Client: The target is an ATP-binding cassette domain-containing protein from Actinomycetota.

Target sequence: MPVTVAFSEVTFGYGGDPVLSAVDLTLSAGEFVVLAGPNGSGKSTLLRLCAGLLVPESGVVRVLDGSPREGAIRRRLGYVPQGLRAPGIVPVSVREVVGAGLVPARGLFRPLRDTDWTRVNGVLEAVGMSELAAECLFELSGGMQQRAMLARALVGEPEVILLDEPTTGIDQRFRPVIVDELRRRADRGATVVVVTHDPEDFHHVVDRIVVMGEGNLRELAHDEFHTAARMQ

Starting binder: MDIFEFISEFDKLLKKLKDKNPEKIAAVRLALYYLRFEIIERGSESDEEIEEAFEEFLEEAVKVLPELKEFLEKFRRRR

Predicted structure:
Amino acid sequence: MPVTVAFSEVTFGYGGDPVLSAVDLTLSAGEFVVLAGPNGSGKSTLLRLCAGLLVPESGVVRVLDGSPREGAIRRRLGYVPQGLRAPGIVPVSVREVVGAGLVPARGLFRPLRDTDWTRVNGVLEAVGMSELAAECLFELSGGMQQRAMLARALVGEPEVILLDEPTTGIDQRFRPVIVDELRRRADRGATVVVVTHDPEDFHHVVDRIVVMGEGNLRELAHDEFHTAARMQ
Amino acid sequence: MDIFEFISEFDKLLKKLKDKNPEKIAAVRLALYYLRFEIIERGSESDEEIEEAFEEFLEEAVKVLPELKEFLEKFRRRR
Repeated sequence: MPVTVAFSEVTFGYGGDPVLSAVDLTLSAGEFVVLAGPNGSGKSTLLRLCAGLLVPESGVVRVLDGSPREGAIRRRLGYVPQGLRAPGIVPVSVREVVGAGLVPARGLFRPLRDTDWTRVNGVLEAVGMSELAAECLFELSGGMQQRAMLARALVGEPEVILLDEPTTGIDQRFRPVIVDELRRRADRGATVVVVTHDPEDFHHVVDRIVVMGEGNLRELAHDEFHTAARMQ
Repeated sequence: MDIFEFISEFDKLLKKLKDKNPEKIAAVRLALYYLRFEIIERGSESDEEIEEAFEEFLEEAVKVLPELKEFLEKFRRRR
């Protein structure tokens, strides 16, 4: 399986002590990877480096045969941050938000075709939101908003999917729906990277668990997977 | 008026125009939501950077829908 994400001796800090110190990591197509650890351990920083939102202070981050800061690479990524930045004032529907995820494929200022809307409907069903498609996004619960943002990231069929706490705040009944959809994406060749402080949600789908702490990484052996939930 | 209120006002304007050039208006609205959720929400841009991105978006949108020129001028005047 080809390598899709590679960190080579990556160091990064926010102007102080490093959050990541000479980190090496390789991820391959089709892998479902959980990054676990306490808050402040560098999990989100690692995701932001993968997404091209941060520049390493030293070392190299490669994603999909290039730099994640290149536009051509970034449009092949799906990135779901934790939560929305600002309260919603715009009465945008769930369907419209998800459809915006196809803009890179269609081109700016070009309308979506019927086949594109079929893709939008398909991904909404995959995350359990078909009946909410016409609803105003910002009138929904935070967990429903998170599912819509996940659908928006998935609709473009990204090759690398980066998720920051994707099940936090989601009704427990829908957590398996989300997790199983992400597993199906990995089964079709995507690299799936989940940052979480609750790895128990993913134990039935995960290929690799990487525990982060104090700027370092330790990959768990398969026989250690049940102990990851206790480390939280 | 903050930038997110301007974005909301712009969306309302687009909805009023939809019967005139429906395909162009739909495409501009989709690009607005792409800007809102892909560019603005992902990044760590300052409020000034967001305003610059929205102004650049409006400049391009006016080329597709000249009816939007008055809104662009209104946005510039508040600065």

Consultant: All structures and effects on binding here are computed predictions, not laboratory measurements.

Client: What happens if binder tyrosine 34 goes to aspartate and glutamate 38 to tyrosine?

Consultant: Predicted affinity falls sharply. In the binder's second helix, Tyr34 rests against target Val103 and Pro104, and Glu38 forms a salt bridge with target Arg152. Their replacements only graze the target. Either loss could matter, and the starting design remains the parent.

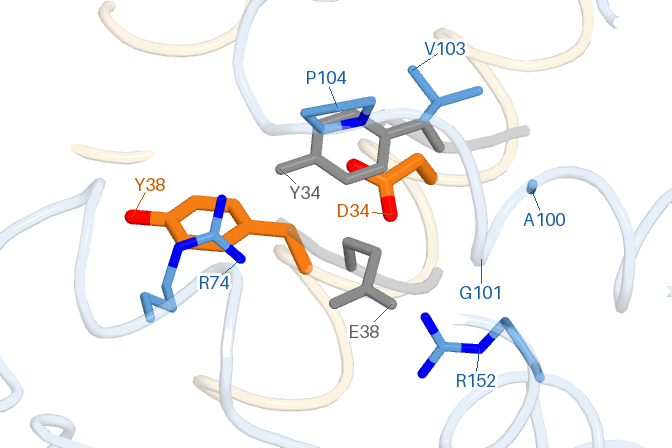
Tyrosine 34 to aspartate and glutamate 38 to tyrosine near target Arg74, Val103, Pro104 and Arg152, with old side chains gray, new ones orange and target residues blue. Throughout, dashed lines are the polar contacts of just the one model drawn; the description keeps to bonds found in a majority of the models.

Client: And glutamate 45 to leucine?

Consultant: That is predicted to strengthen binding, so this mutant becomes the parent. The loop residue hydrogen-bonds to target Arg85 through its backbone, which leucine does equally well. Binder Arg42 loses touch with target Tyr79, but the contacts don't explain the gain.

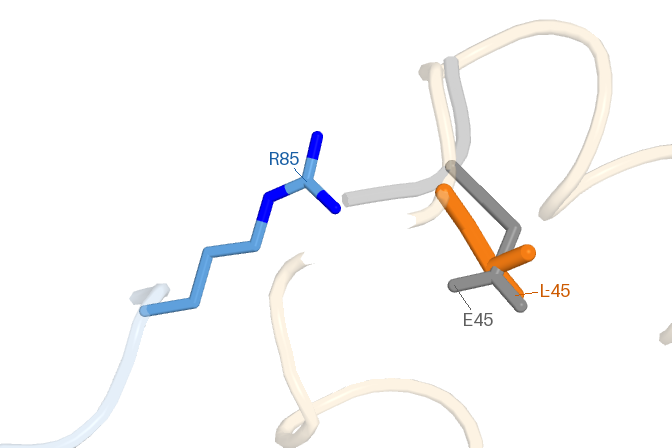
Glutamate 45 to leucine beside target Arg85.

Client: What about glutamate 41 to arginine?

Consultant: A large predicted loss. Glu41, in the second helix, lies against target Leu84 and Arg85 and hydrogen-bonds to the latter's backbone. Arginine shifts to target Tyr79 and Pro81, bringing its positive charge near target Arg152. Repulsion probably contributes, and the binder's first helix also loses contacts.

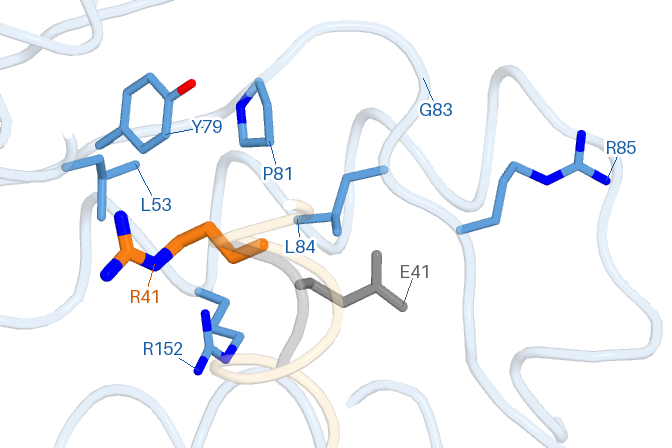
Glutamate 41 to arginine among target Tyr79, Pro81, Leu84, Arg85 and Arg152.

Client: Glycine 43 to aspartate?

Consultant: Predicted binding is essentially unchanged, and the parent stays. This loop glycine has no stable contact, whereas aspartate forms a salt bridge with target Arg74. Meanwhile, binder Arg36 loses its hydrogen bond to the backbone of target Ala86, which may offset any benefit.

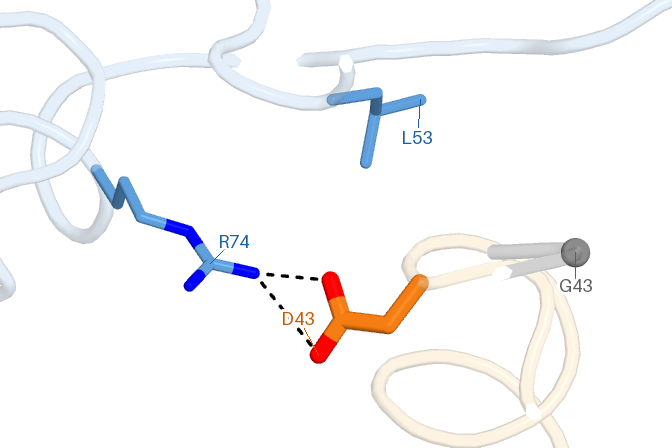
Glycine 43 to aspartate near target Leu53 and Arg74, with the old binder superimposed on the new pose.

Client: How about arginine 29 to serine with tyrosine 34 to tryptophan?

Consultant: This mutant is predicted to bind worse. Tryptophan keeps tyrosine's contacts with target Val103 and Pro104 and also reaches Leu108. Serine, however, gives up the salt bridge from binder Arg29 to target Glu96. That is a plausible cost, though neither substitution is seen alone.

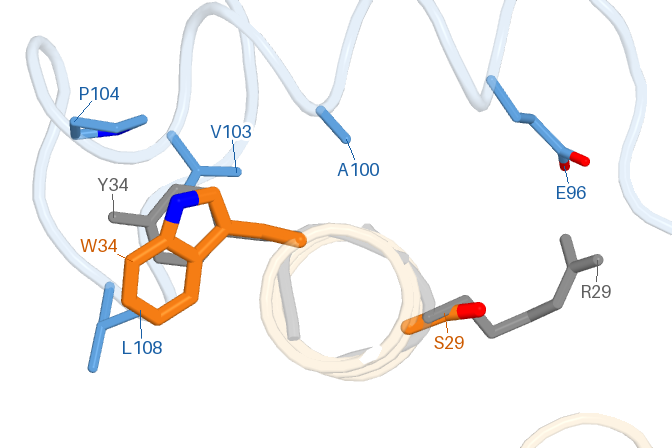
Arginine 29 to serine and tyrosine 34 to tryptophan near target Glu96, Val103, Pro104 and Leu108.

Client: Valine 28 to isoleucine with arginine 36 to lysine?

Consultant: The calculation disfavors the pair. Both sit in the second helix, where isoleucine meets target Phe109 just as valine does. Lysine keeps arginine's charge but loses its hydrogen bond to the backbone of target Ala86, so it may leave this spot less well anchored.

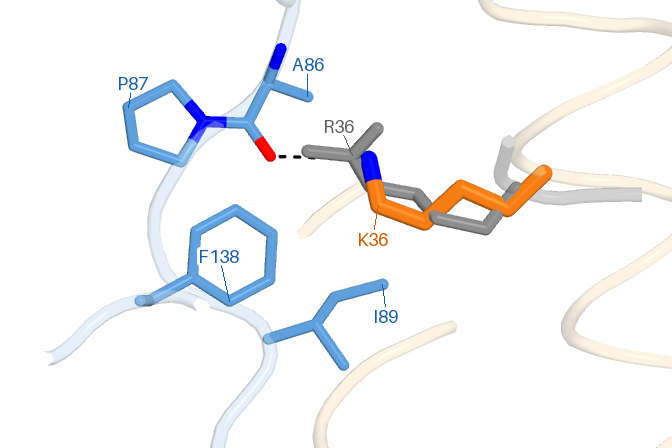
Arginine 36 to lysine near target Ala86 and Phe138.

Client: What do glutamate 38 to lysine and isoleucine 50 to lysine do?

Consultant: They are predicted to weaken binding. Binder Glu38 pairs with target Arg152, while Ile50, in the third helix, just brushes target Arg85. Neither lysine finds a lasting contact. Extra positive charge likely suits these arginines poorly, although the two effects can't be separated.

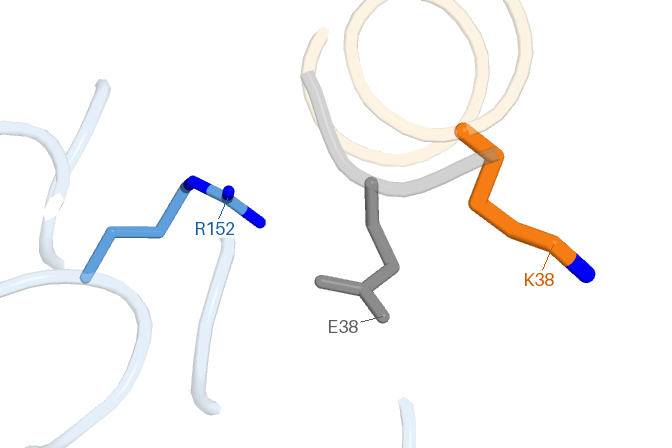
Glutamate 38 to lysine near target Arg152.

Client: Alanine 27 to valine with tyrosine 34 to aspartate?

Consultant: Predicted affinity drops steeply, and no reliable bound arrangement emerges. In the parent, Ala27 nestles against the target's Phe109, Arg110 and Pro111 loop, where branched valine might not fit. Tyrosine's ring disappears from beside target Val103 too, so the cause is uncertain.

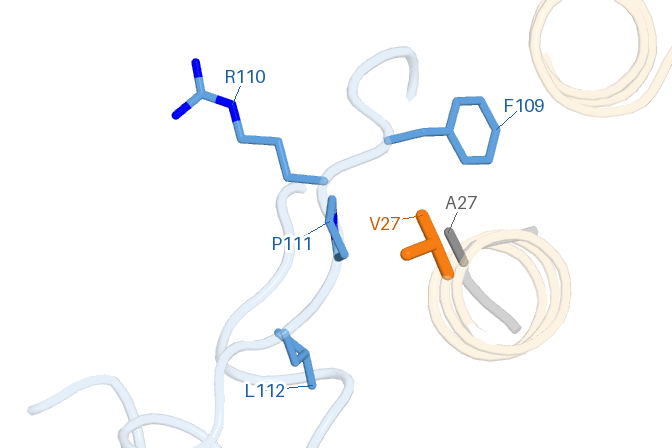
Alanine 27 to valine at target Phe109, Arg110 and Pro111.

Client: And phenylalanine 57 to alanine?

Consultant: This is strongly disfavored by the calculation, which can no longer place the binder with confidence. Phe57, in the third helix, is among the residues enclosing target Phe109. Removing its ring probably spoils that hydrophobic pocket and might also loosen the binder's fold.

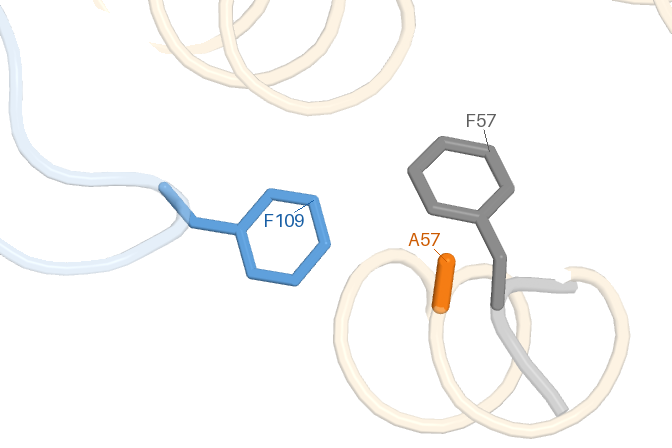
Phenylalanine 57 to alanine beside target Phe109.

Client: What about tyrosine 34 to aspartate with arginine 36 to phenylalanine?

Consultant: A predicted gain, and both substitutions enter the parent. Phe36 trades arginine's hydrogen bond to target Ala86 for contact with target Val90 and Phe138, nonpolar partners that suit an aromatic ring. Asp34 here stays against target Val103 and Pro104. The new ring may drive the gain, but that is an inference. Aspartate 34 also appears in two heavily disfavored mutants, so its effect seems to depend on the accompanying substitution.

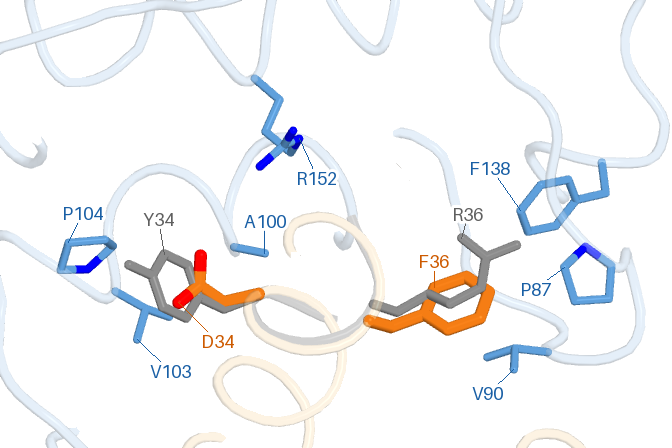
Tyrosine 34 to aspartate and arginine 36 to phenylalanine near target Val90, Val103, Pro104 and Phe138.

Client: Leucine 30 to alanine with glutamate 38 to serine?

Consultant: Predicted affinity falls. Leu30 reaches from the second helix to target Glu96, Gly99, Leu112 and Trp117, a space alanine is too short to fill. Glu38 only skims target Arg74 in this parent, and serine only skims Arg152, so lost leucine packing is the likelier cause.

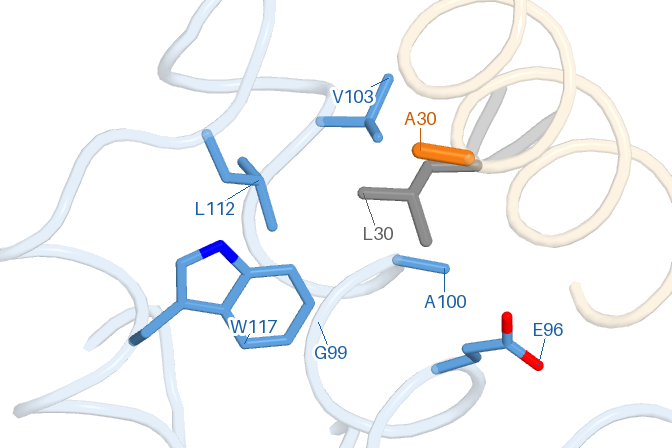
Leucine 30 to alanine among target Glu96, Gly99, Leu112 and Trp117.

Client: Aspartate 11 to valine with glutamate 60 to lysine?

Consultant: The mutant is predicted to bind better and takes over as parent. In the first helix, Asp11 hardly reaches target Val90 and Pro91, whereas nonpolar valine settles against Pro91. Binder Tyr33 also gains a hydrogen bond to that proline's backbone. In the third helix, Lys60 keeps glutamate's contact with target Phe109 but loses Leu108. The improved fit around Pro91 may help, though neither substitution can take sole credit.

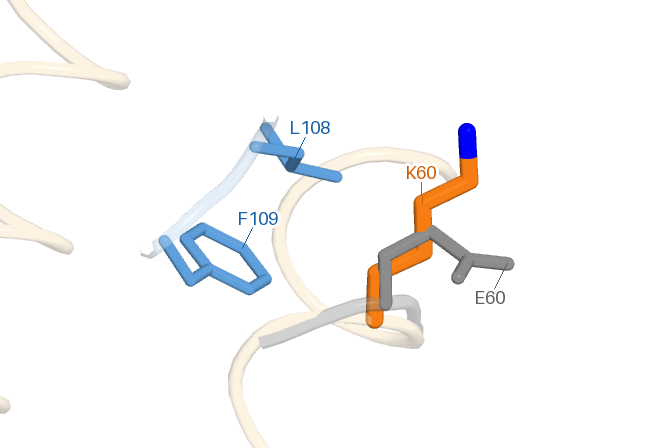
Glutamate 60 to lysine beside target Leu108 and Phe109.

Client: How about glutamate 38 to tyrosine with isoleucine 40 to serine?

Consultant: Together they are predicted to weaken binding greatly. Position 38 makes only glancing contact before and after. Ile40, in the second helix, sits against target Leu84 and Ala86, and small, polar serine scarcely reaches them. That suggests a cost from lost hydrophobic packing.

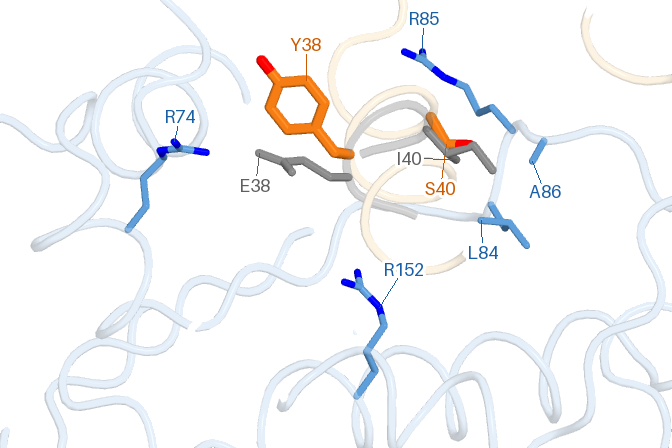
Glutamate 38 to tyrosine and isoleucine 40 to serine near target Arg74, Leu84, Ala86 and Arg152.

Client: And isoleucine 40 to serine with leucine 72 to tyrosine?

Consultant: The predicted loss is again large. Position 72, in the fourth helix, has no consistent target contact with either residue, while Ser40 once more loses the packing on target Leu84 and Ala86. The shared substitution points toward Ile40 mattering, although tyrosine could disturb the fold.

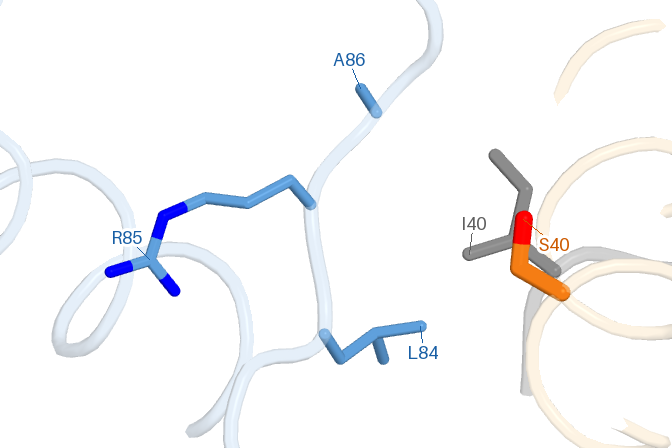
Isoleucine 40 to serine beside target Leu84, Arg85 and Ala86.

Client: Alanine 31 to serine with glutamate 41 to asparagine?

Consultant: Predicted affinity holds about level, so the parent is kept. Ser31 retains alanine's contact with target Phe109 and adds a hydrogen bond to its backbone. Asn41 stays against target Pro81 but swaps the salt bridge Glu41 now makes with target Arg152 for a hydrogen bond to the backbone of target Tyr79. These changes may balance out.

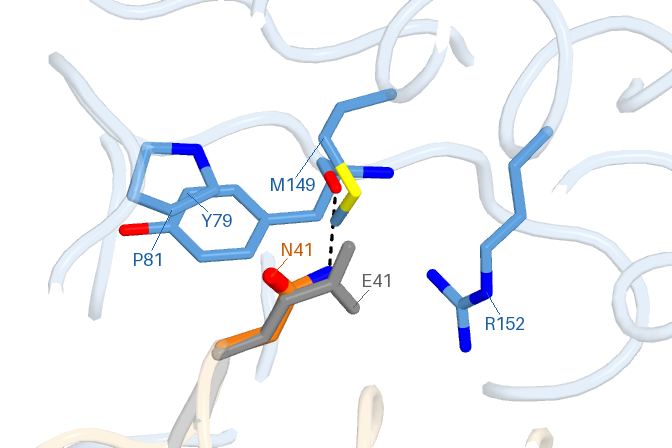
Glutamate 41 to asparagine near target Tyr79, Pro81 and Arg152.

Client: Phenylalanine 36 to aspartate with arginine 42 to glutamate?

Consultant: The calculation heavily disfavors this mutant and finds no trustworthy docking. Binder Arg42 touches target Leu53 and lies near the like-charged Arg74, so glutamate might seem suitable. But aspartate replaces the ring against target Val90 and Phe138 with a charge, plausibly the greater cost.

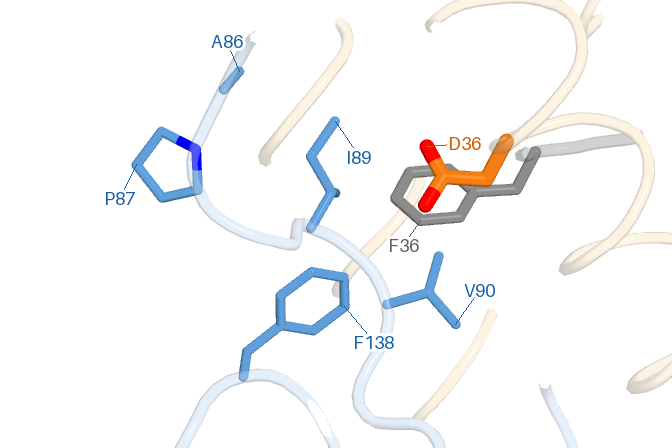
Phenylalanine 36 to aspartate near target Val90 and Phe138.

Client: Which design comes out best?

Consultant: The one combining aspartate 11 to valine, tyrosine 34 to aspartate, arginine 36 to phenylalanine, glutamate 45 to leucine and glutamate 60 to lysine. It is predicted to bind far better than the start, with a confidently modelled interface.

Final binder: MDIFEFISEFVKLLKKLKDKNPEKIAAVRLALYDLFFEIIERGSLSDEEIEEAFEEFLEKAVKVLPELKEFLEKFRRRR

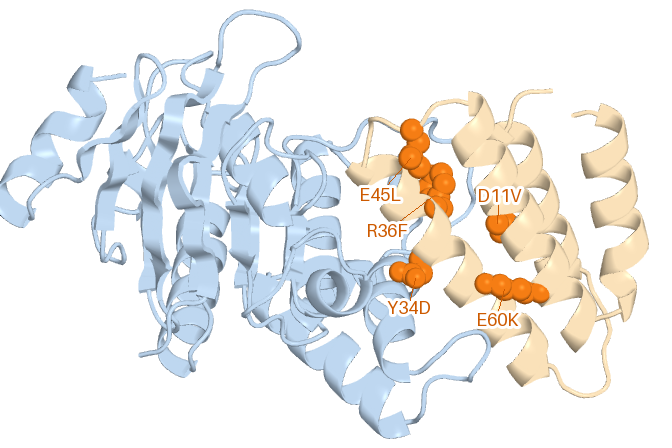
The whole final complex, with the target pale blue, the binder pale orange and side chains that differ from the start as orange spheres.

Client: So what does this target want from a binder?

Consultant: The predictions favor a largely hydrophobic second helix, with Leu30 against target Ala100 and Leu112, Phe36 against Val90 and Phe138, and Ile40 against Leu84 and Ala86. Binder Tyr33 and Phe37 also make broad contact, though neither is varied here. Target Phe109 is best kept enclosed by the binder's aromatic Phe57, small Ala27 and nonpolar Val28, while binder Val11 suits target Pro91.

Among polar positions, the predictions favor keeping binder Arg29 opposite target Glu96, and an acidic or neutral residue at binder position 41. Avoid positive charge at binder positions 38 and 41 near target Arg152, and avoid shrinking the hydrophobic anchors or making them polar. Much of this rests on paired substitutions, so individual preferences remain tentative.